# A minibinder for ferrous iron transport protein A

The surface covered by the binder consisted of β-strands and their adjoining loops on ferrous iron transport protein A from Gordonia. Along it lay a proline-containing loop, several nonpolar side chains and two arginines.

Target sequence: MSESAQHTTTSADADGPARIRRSTLDRVHPGHTATVVGISGNAEPHVAHRLAVMGLVRGTEVTVLRAAPLRDPRQYRFRDTSICLRGAQTSLIEVDIDEPAGAAS

Starting design: QNEYDKALEKAEKIFDGNPDVIKAFVDLLSLGPSPKKAAKNFKKLAKAIAKRPGKKKSIVDALFAWLADLYKDDPKSAAQALVLYILDQ

Folding the sequences together gives this model.
Amino acid sequence: MSESAQHTTTSADADGPARIRRSTLDRVHPGHTATVVGISGNAEPHVAHRLAVMGLVRGTEVTVLRAAPLRDPRQYRFRDTSICLRGAQTSLIEVDIDEPAGAAS
Amino acid sequence: QNEYDKALEKAEKIFDGNPDVIKAFVDLLSLGPSPKKAAKNFKKLAKAIAKRPGKKKSIVDALFAWLADLYKDDPKSAAQALVLYILDQ
């Protein structure tokens, strides 16, 4: 009766559909879209400012278009533009990922 | 100076000032070449880079083939990715 793997997400305070996960942009798979939440507090202030000026600010939807061999760089699309970024930059960008409900992984 | 100027300075060192290779690099950054011409330029750069110590030809070739494909659809992103790669060398 219980959806076994699906019930393992009970730690979230927001008990709506468990489809949103907090992650970093570098972990978003090609072809998927994530929404920027903010820049990591670990980022140096001038790095955080530079990323914000590029438009990587809270609420921006970012789609991963394609990834180079060995994962870096990757092409991203947002705000009607596209740009290549590296994991050193995108690991600092916190995002919400919309995951399929009930998926095992 | 911007990232393009810094990348050109580094490319001069990486390629030992080879004018044929440097021209291929500069042409790609100008976004002027057709996709076919750009693919030739990317191959020329890949060849020069694969000769450097510690480089694996298969990995370099794969990356530069990916850049050539990206250039077909988004030359600006491809040029920026090339700049980022050179700065990291």

The 89-residue binder met this surface with helices 4 and 5. Helix 4 laid W66 over target residues R66 to P69 and P73, while helix 5 ran along target S82 to R86. All structures and effects on binding described here were computed, not measured in an experiment.

Each variant was compared with the template, the best design up to that point, and its edits were discarded unless it replaced that template. Target residues are marked as such; all others belong to the binder.

## Along helices 4 and 5

The variant S77→D + Q80→D was predicted to bind worse than the starting design. S77 had hydrogen-bonded to the backbone of target S82, and D77 instead bonded to target Q75 and S82. At position 80, however, the aspartate lost the contact that glutamine had made with target I83. A short, charged side chain may have been a poor neighbour for that nonpolar residue.

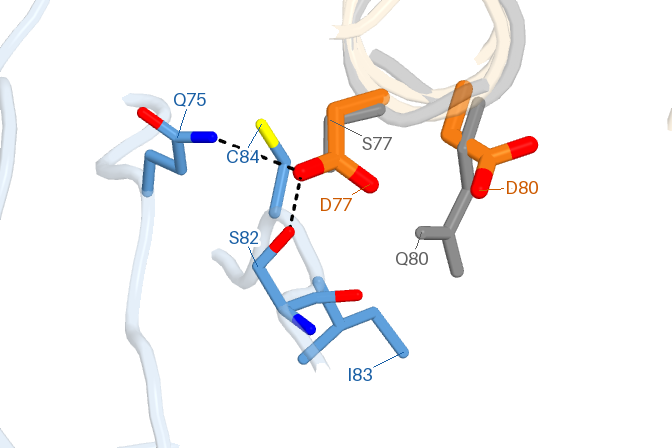
S77→D + Q80→D near target Q75, S82, I83 and C84, with old side chains in gray, new ones in orange and target residues in blue. These views use one predicted model apiece and draw its polar contacts as dashes; some don't hold up in repeat predictions, and the text doesn't count them.

K6→L + I59→E outperformed the starting design in silico and became the template. Position 6, in helix 1, had no lasting contact with the target as either residue. E59 rested against target L70 just as isoleucine had, so the contacts did not explain the gain.

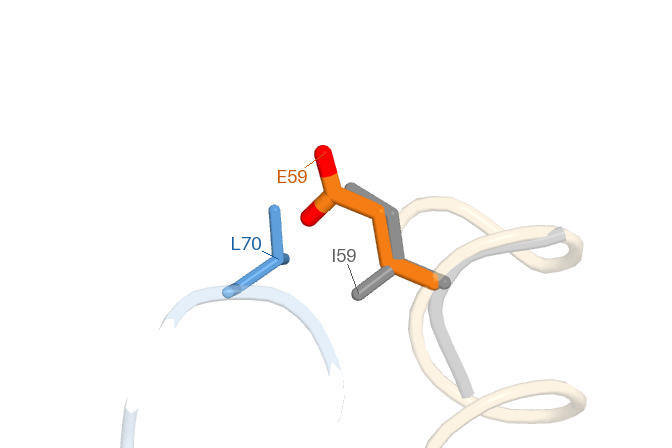
I59→E beside target L70.

A81→V + L84→I was predicted to be severely damaging, and the binder could no longer be placed reliably on the target. In helix 5, A81 had sat against target C84 and L84 against target R86. Both replacements branch at the β-carbon, which adds bulk near the backbone and suits a helix less well. Either might have disturbed the fit.

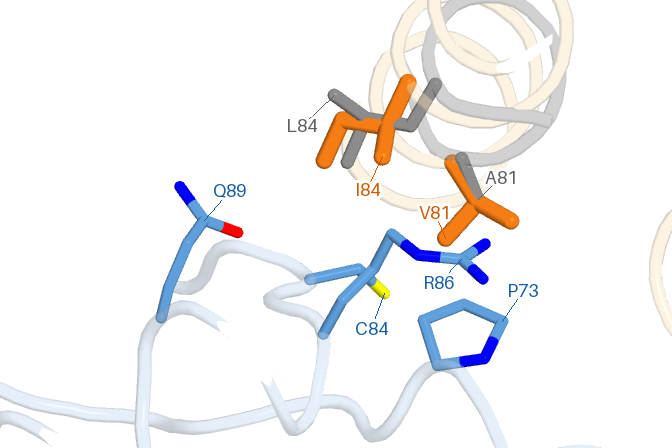
A81→V + L84→I near target P73, C84, R86 and Q89.

## Helix 4 and the proline loop

With A62→G + D73→G, the design was expected to be a much weaker binder, and no dependable model of the complex emerged. The edits removed the methyl group that had touched target P69 and the carboxylate that had formed a salt bridge with target R66. Two flexible glycines may also have loosened helix 4.

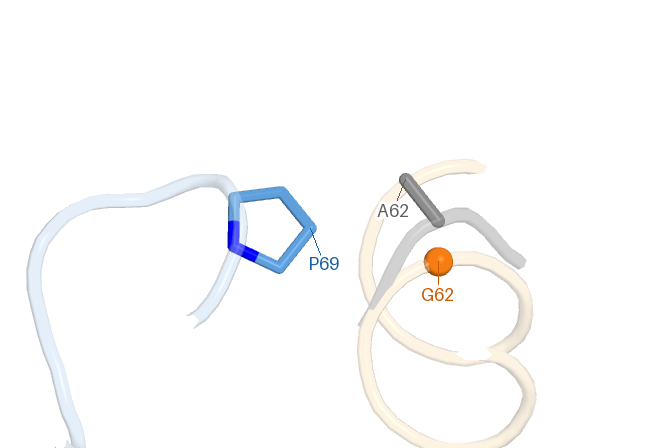
A62→G beside target P69.

A62→S + L63→E underperformed by a wide margin in silico. Serine kept the contact with target P69. L63 had only grazed the target loop, whereas E63 reached target L70 and hydrogen-bonded to its backbone. Elsewhere, S77 gained a contact with target Q75 but lost its bond to the target S82 backbone. Placing polar groups against a largely nonpolar loop may have cost more than the new hydrogen bond repaid.

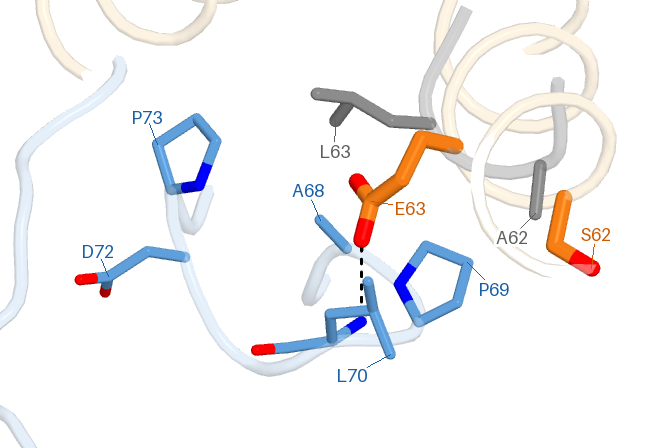
A62→S + L63→E against target A68, P69, L70, D72 and P73.

The pair A62→H + A81→M was predicted to bind far worse, leaving the binder's position uncertain. The two alanines had lain directly against target P69 and C84. A ring at one site or a long chain at the other probably demanded more room than the interface offered.

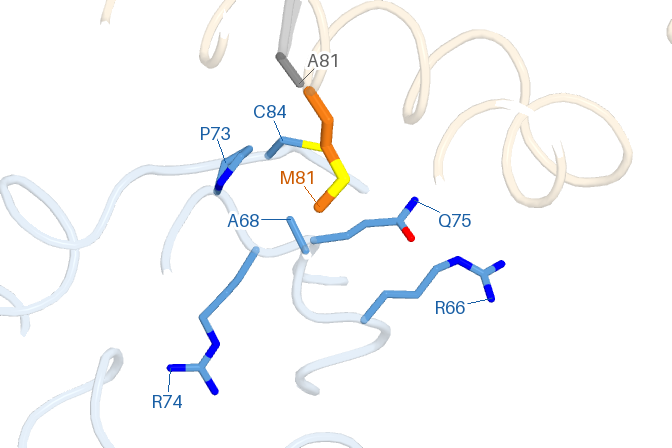
A81→M among target R66, A68, P73, R74, Q75 and C84.

## Around target R66 and R86

D69→L + Q80→K was expected to make a considerably weaker binder. Position 69, in helix 4, stayed at the fringe of target R66 but lost a charge complementary to it. K80 only skimmed target I83 and C84, where glutamine had rested on the isoleucine, and S77 again lost its backbone bond to target S82. Both edits also made the binder more positive opposite an arginine-bearing surface, which may have contributed.

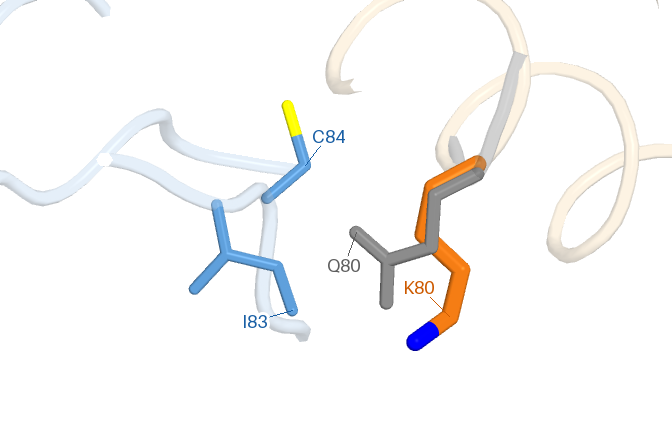
Q80→K near target I83 and C84.

Q80→N + D88→Y was predicted to be advantageous, and both edits were carried forward. The shorter N80 made only light contact with target I83 and C84. At the end of helix 5, Y88 gave up the aspartate's salt bridge with target R86 but still lay against that residue. An aromatic ring can offer arginine a broad face and a cation–π interaction, a plausible source of the gain, although neither edit was tested alone.

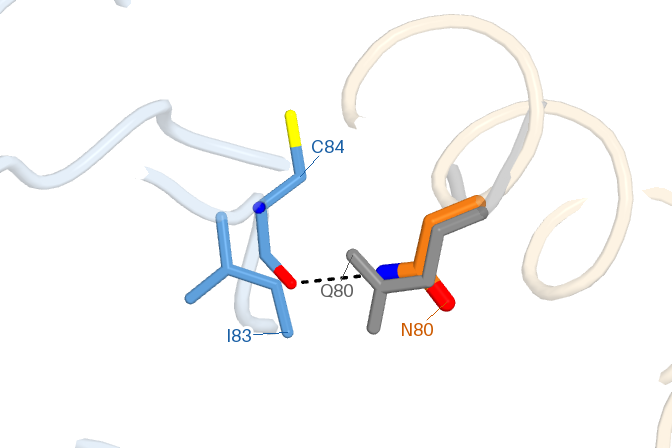
Q80→N near target I83 and C84.

The variant L63→N + Y88→S fell far below the new template in silico. N63 brushed only target P69, where leucine had also brushed target A68, and S88 scarcely reached target R86. N80 and L84 gained contacts along the target strand, while D69 lost a salt bridge with target R66 that this template had formed. The result was consistent with a useful ring at position 88, though the asparagine could have shared the blame.

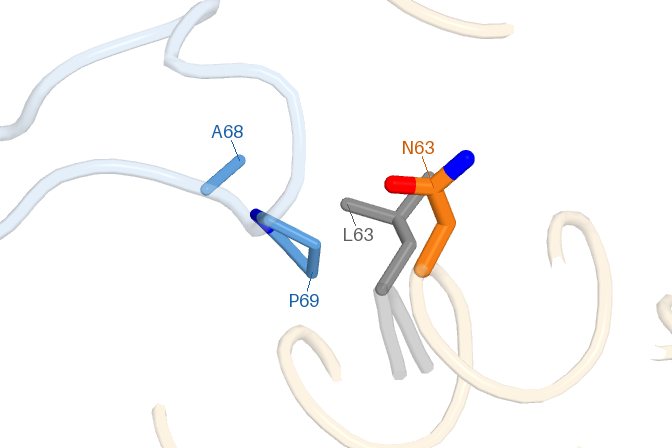
L63→N beside target A68 and P69.

W66→E + D73→L was predicted to be highly damaging and yielded no trustworthy binding arrangement. W66 had covered target R66, A67, A68, P69, P73 and C84 and hydrogen-bonded to the target A67 backbone. Glutamate could hardly replace so broad a surface, and leucine could not maintain the D73 salt bridge with target R66.

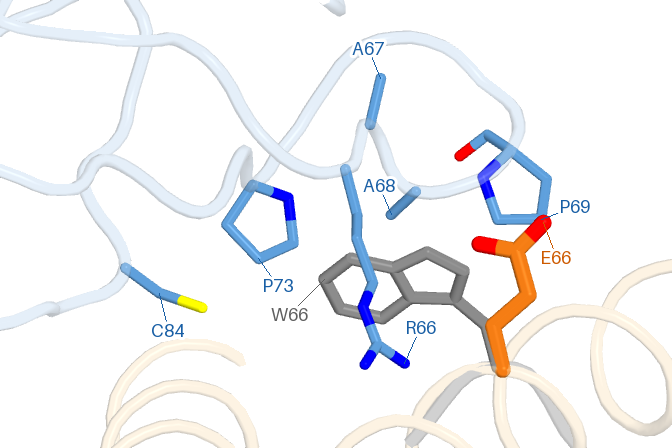
W66→E, laid onto the template's pose, with target R66, A67, A68, P69, P73 and C84.

## The loop edge and the polar contacts

With S34→G + L63→H, the design was expected to be a stronger binder, and it became the template. Position 34 lay in a loop and did not engage the target before or after. H63 remained peripheral, grazing target D72 and P73 as well as A68 and P69. N80 gained contact with target C84, and L84 with target P73 and C84, while the salt bridge from D69 to target R66 disappeared. Helix 5 may have settled more closely, but similar gains had accompanied L63→N + Y88→S, so they were not sufficient on their own.

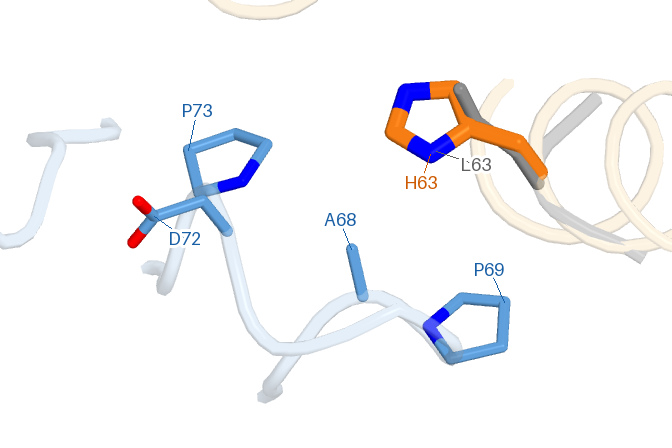
L63→H beside target A68, P69, D72 and P73.

E3→I + D74→E was predicted to bind much worse. In the template, E3 of helix 1 had formed a salt bridge with target R50, which isoleucine merely brushed. D74, in the loop between helices 4 and 5, had hydrogen-bonded to target Q75 and S82. Glutamate kept the charge but lost both bonds, perhaps because its extra methylene misplaced the carboxylate. The return of the salt bridge between D69 and target R66 did not compensate.

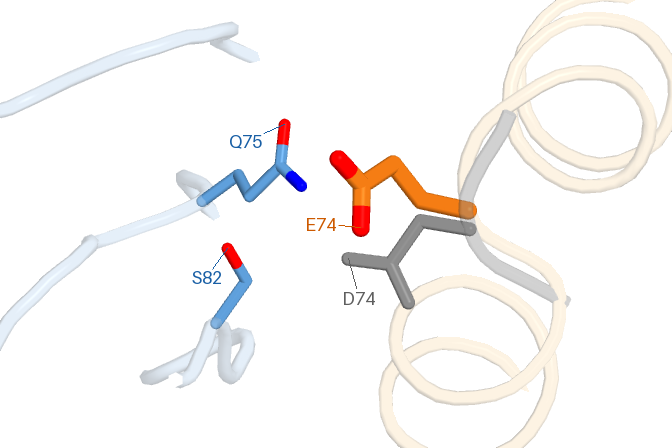
D74→E near target Q75 and S82.

F25→L + N80→Q underperformed the template in silico. Neither residue at position 25, in helix 2, made sustained contact with the target. N80 had by now lain against target I83 and C84 and bonded to the latter's backbone. Glutamine kept that bond and the target I83 contact but no longer rested against target C84. Either the longer amide fitted less snugly or the smaller leucine may have weakened the binder's own fold.

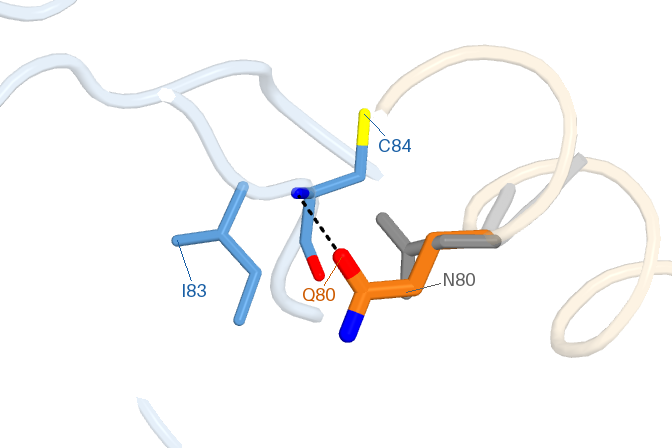
N80→Q beside target I83 and C84.

## The faces opposite the target strands

L70→K + Y88→V was expected to give a far weaker binder, with no convincing placement on the target. The binder's L70 had leaned on target R66, and Y88 on target R86. Lysine brought a positive charge next to one arginine, while valine withdrew the aromatic face from the other.

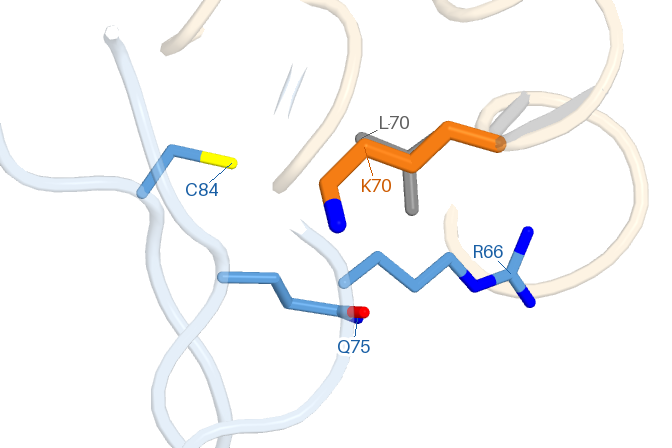
L70→K, laid onto the template's pose, near target R66, Q75 and C84.

D69→G + L70→K was likewise predicted to be very damaging, and the complex was again poorly defined. Y88 was retained this time, and D69 had been only marginally in touch with target R66. The shared lysine was therefore the natural suspect, probably through repulsion by that arginine, although glycine could also have destabilized helix 4.

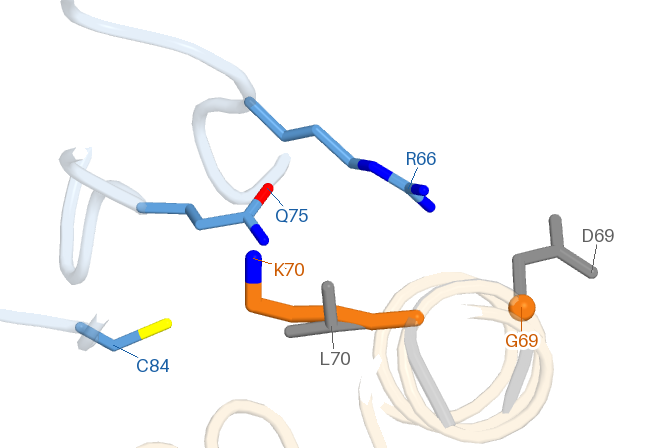
D69→G + L70→K, laid onto the template's pose, near target R66, Q75 and C84.

The variant H63→W + N80→M was predicted to bind far worse. Tryptophan made firmer contact with target P73 than histidine had, but methionine could not keep the asparagine's hydrogen bond to the target C84 backbone and only grazed target I83 and C84. Larger, more hydrophobic side chains thus brought no benefit as a pair, possibly because a well-placed polar contact was sacrificed.

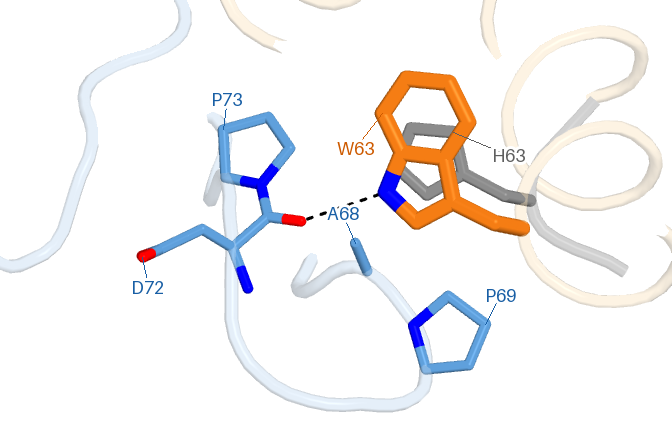
H63→W beside target A68, P69, D72 and P73.

D74→S + N80→Q underperformed heavily in silico. S74 kept a hydrogen bond to target Q75 but lost the one to target S82. Q80 retained target I83 while losing both the side-chain contact and the backbone bond at target C84. New interactions between S77 and target Q75 did not make up the difference. The drop exceeded that of F25→L + N80→Q, suggesting a cost from the serine.

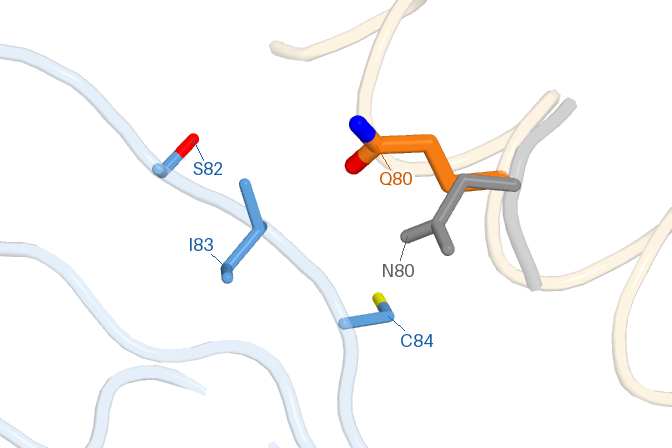
N80→Q near target S82, I83 and C84.

With D74→N + N80→Q, the design was expected to be a much weaker binder and could not be positioned with any certainty. Asparagine nearly matches aspartate in shape, but it lacks the charge and replaces a hydrogen-bond acceptor with a donor. Together with the glutamate and serine variants, this suggested that target Q75 and S82 favored a short carboxylate, though position 74 was never changed alone.

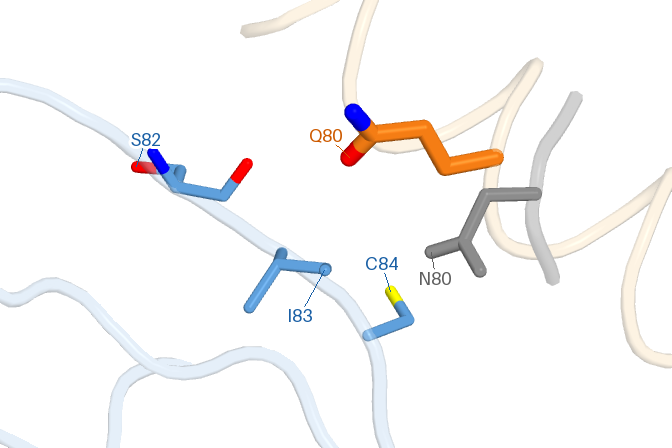
N80→Q shown with target S82, I83 and C84.

## What the target wants from a binder

The best design came from the S34→G + L63→H variant and also carried K6→L, I59→E, Q80→N and D88→Y. It was predicted to bind far better than the starting design, with a confidently modelled interface.

Final design: QNEYDLALEKAEKIFDGNPDVIKAFVDLLSLGPGPKKAAKNFKKLAKAIAKRPGKKKSEVDAHFAWLADLYKDDPKSAANALVLYILYQ

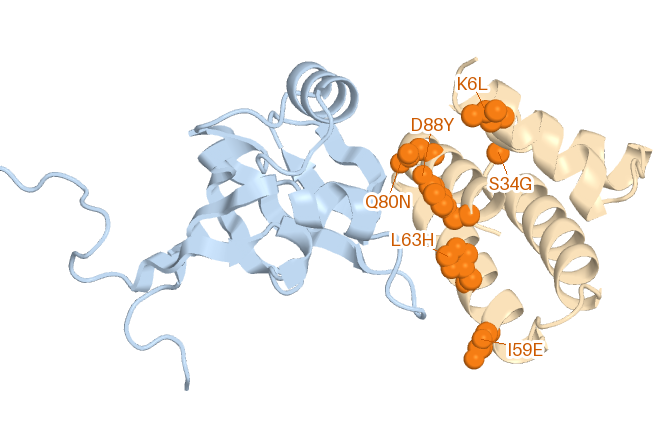
The whole final complex, with the target in pale blue, the binder in pale orange and side chains that differ from the start as orange spheres.

Because the edits came in pairs, the preferences at single positions remained inferences. The predictions favored a nonpolar centre, with W66 spread across the target's proline loop, small alanines at 62 and 81 against target P69 and C84, and leucines at 70 and 84 against target R66 and the target strand ending at R86.

Around that centre, they favored precisely sized polar groups: D74 for target Q75 and S82, and S77 and N80 for the target backbone at S82 and C84. The target's arginines were met by acidic residues, D73 for target R66 and E3 for target R50, and by the aromatic Y88 for target R86. At the loop edge, glutamate was accommodated at 59 and histidine at 63.

The predictions disfavored extra bulk at 62 or 81, glycines in helix 4, lysine beside target R66, charged or long side chains at 80, small side chains in place of Y88, and even conservative replacements of D74.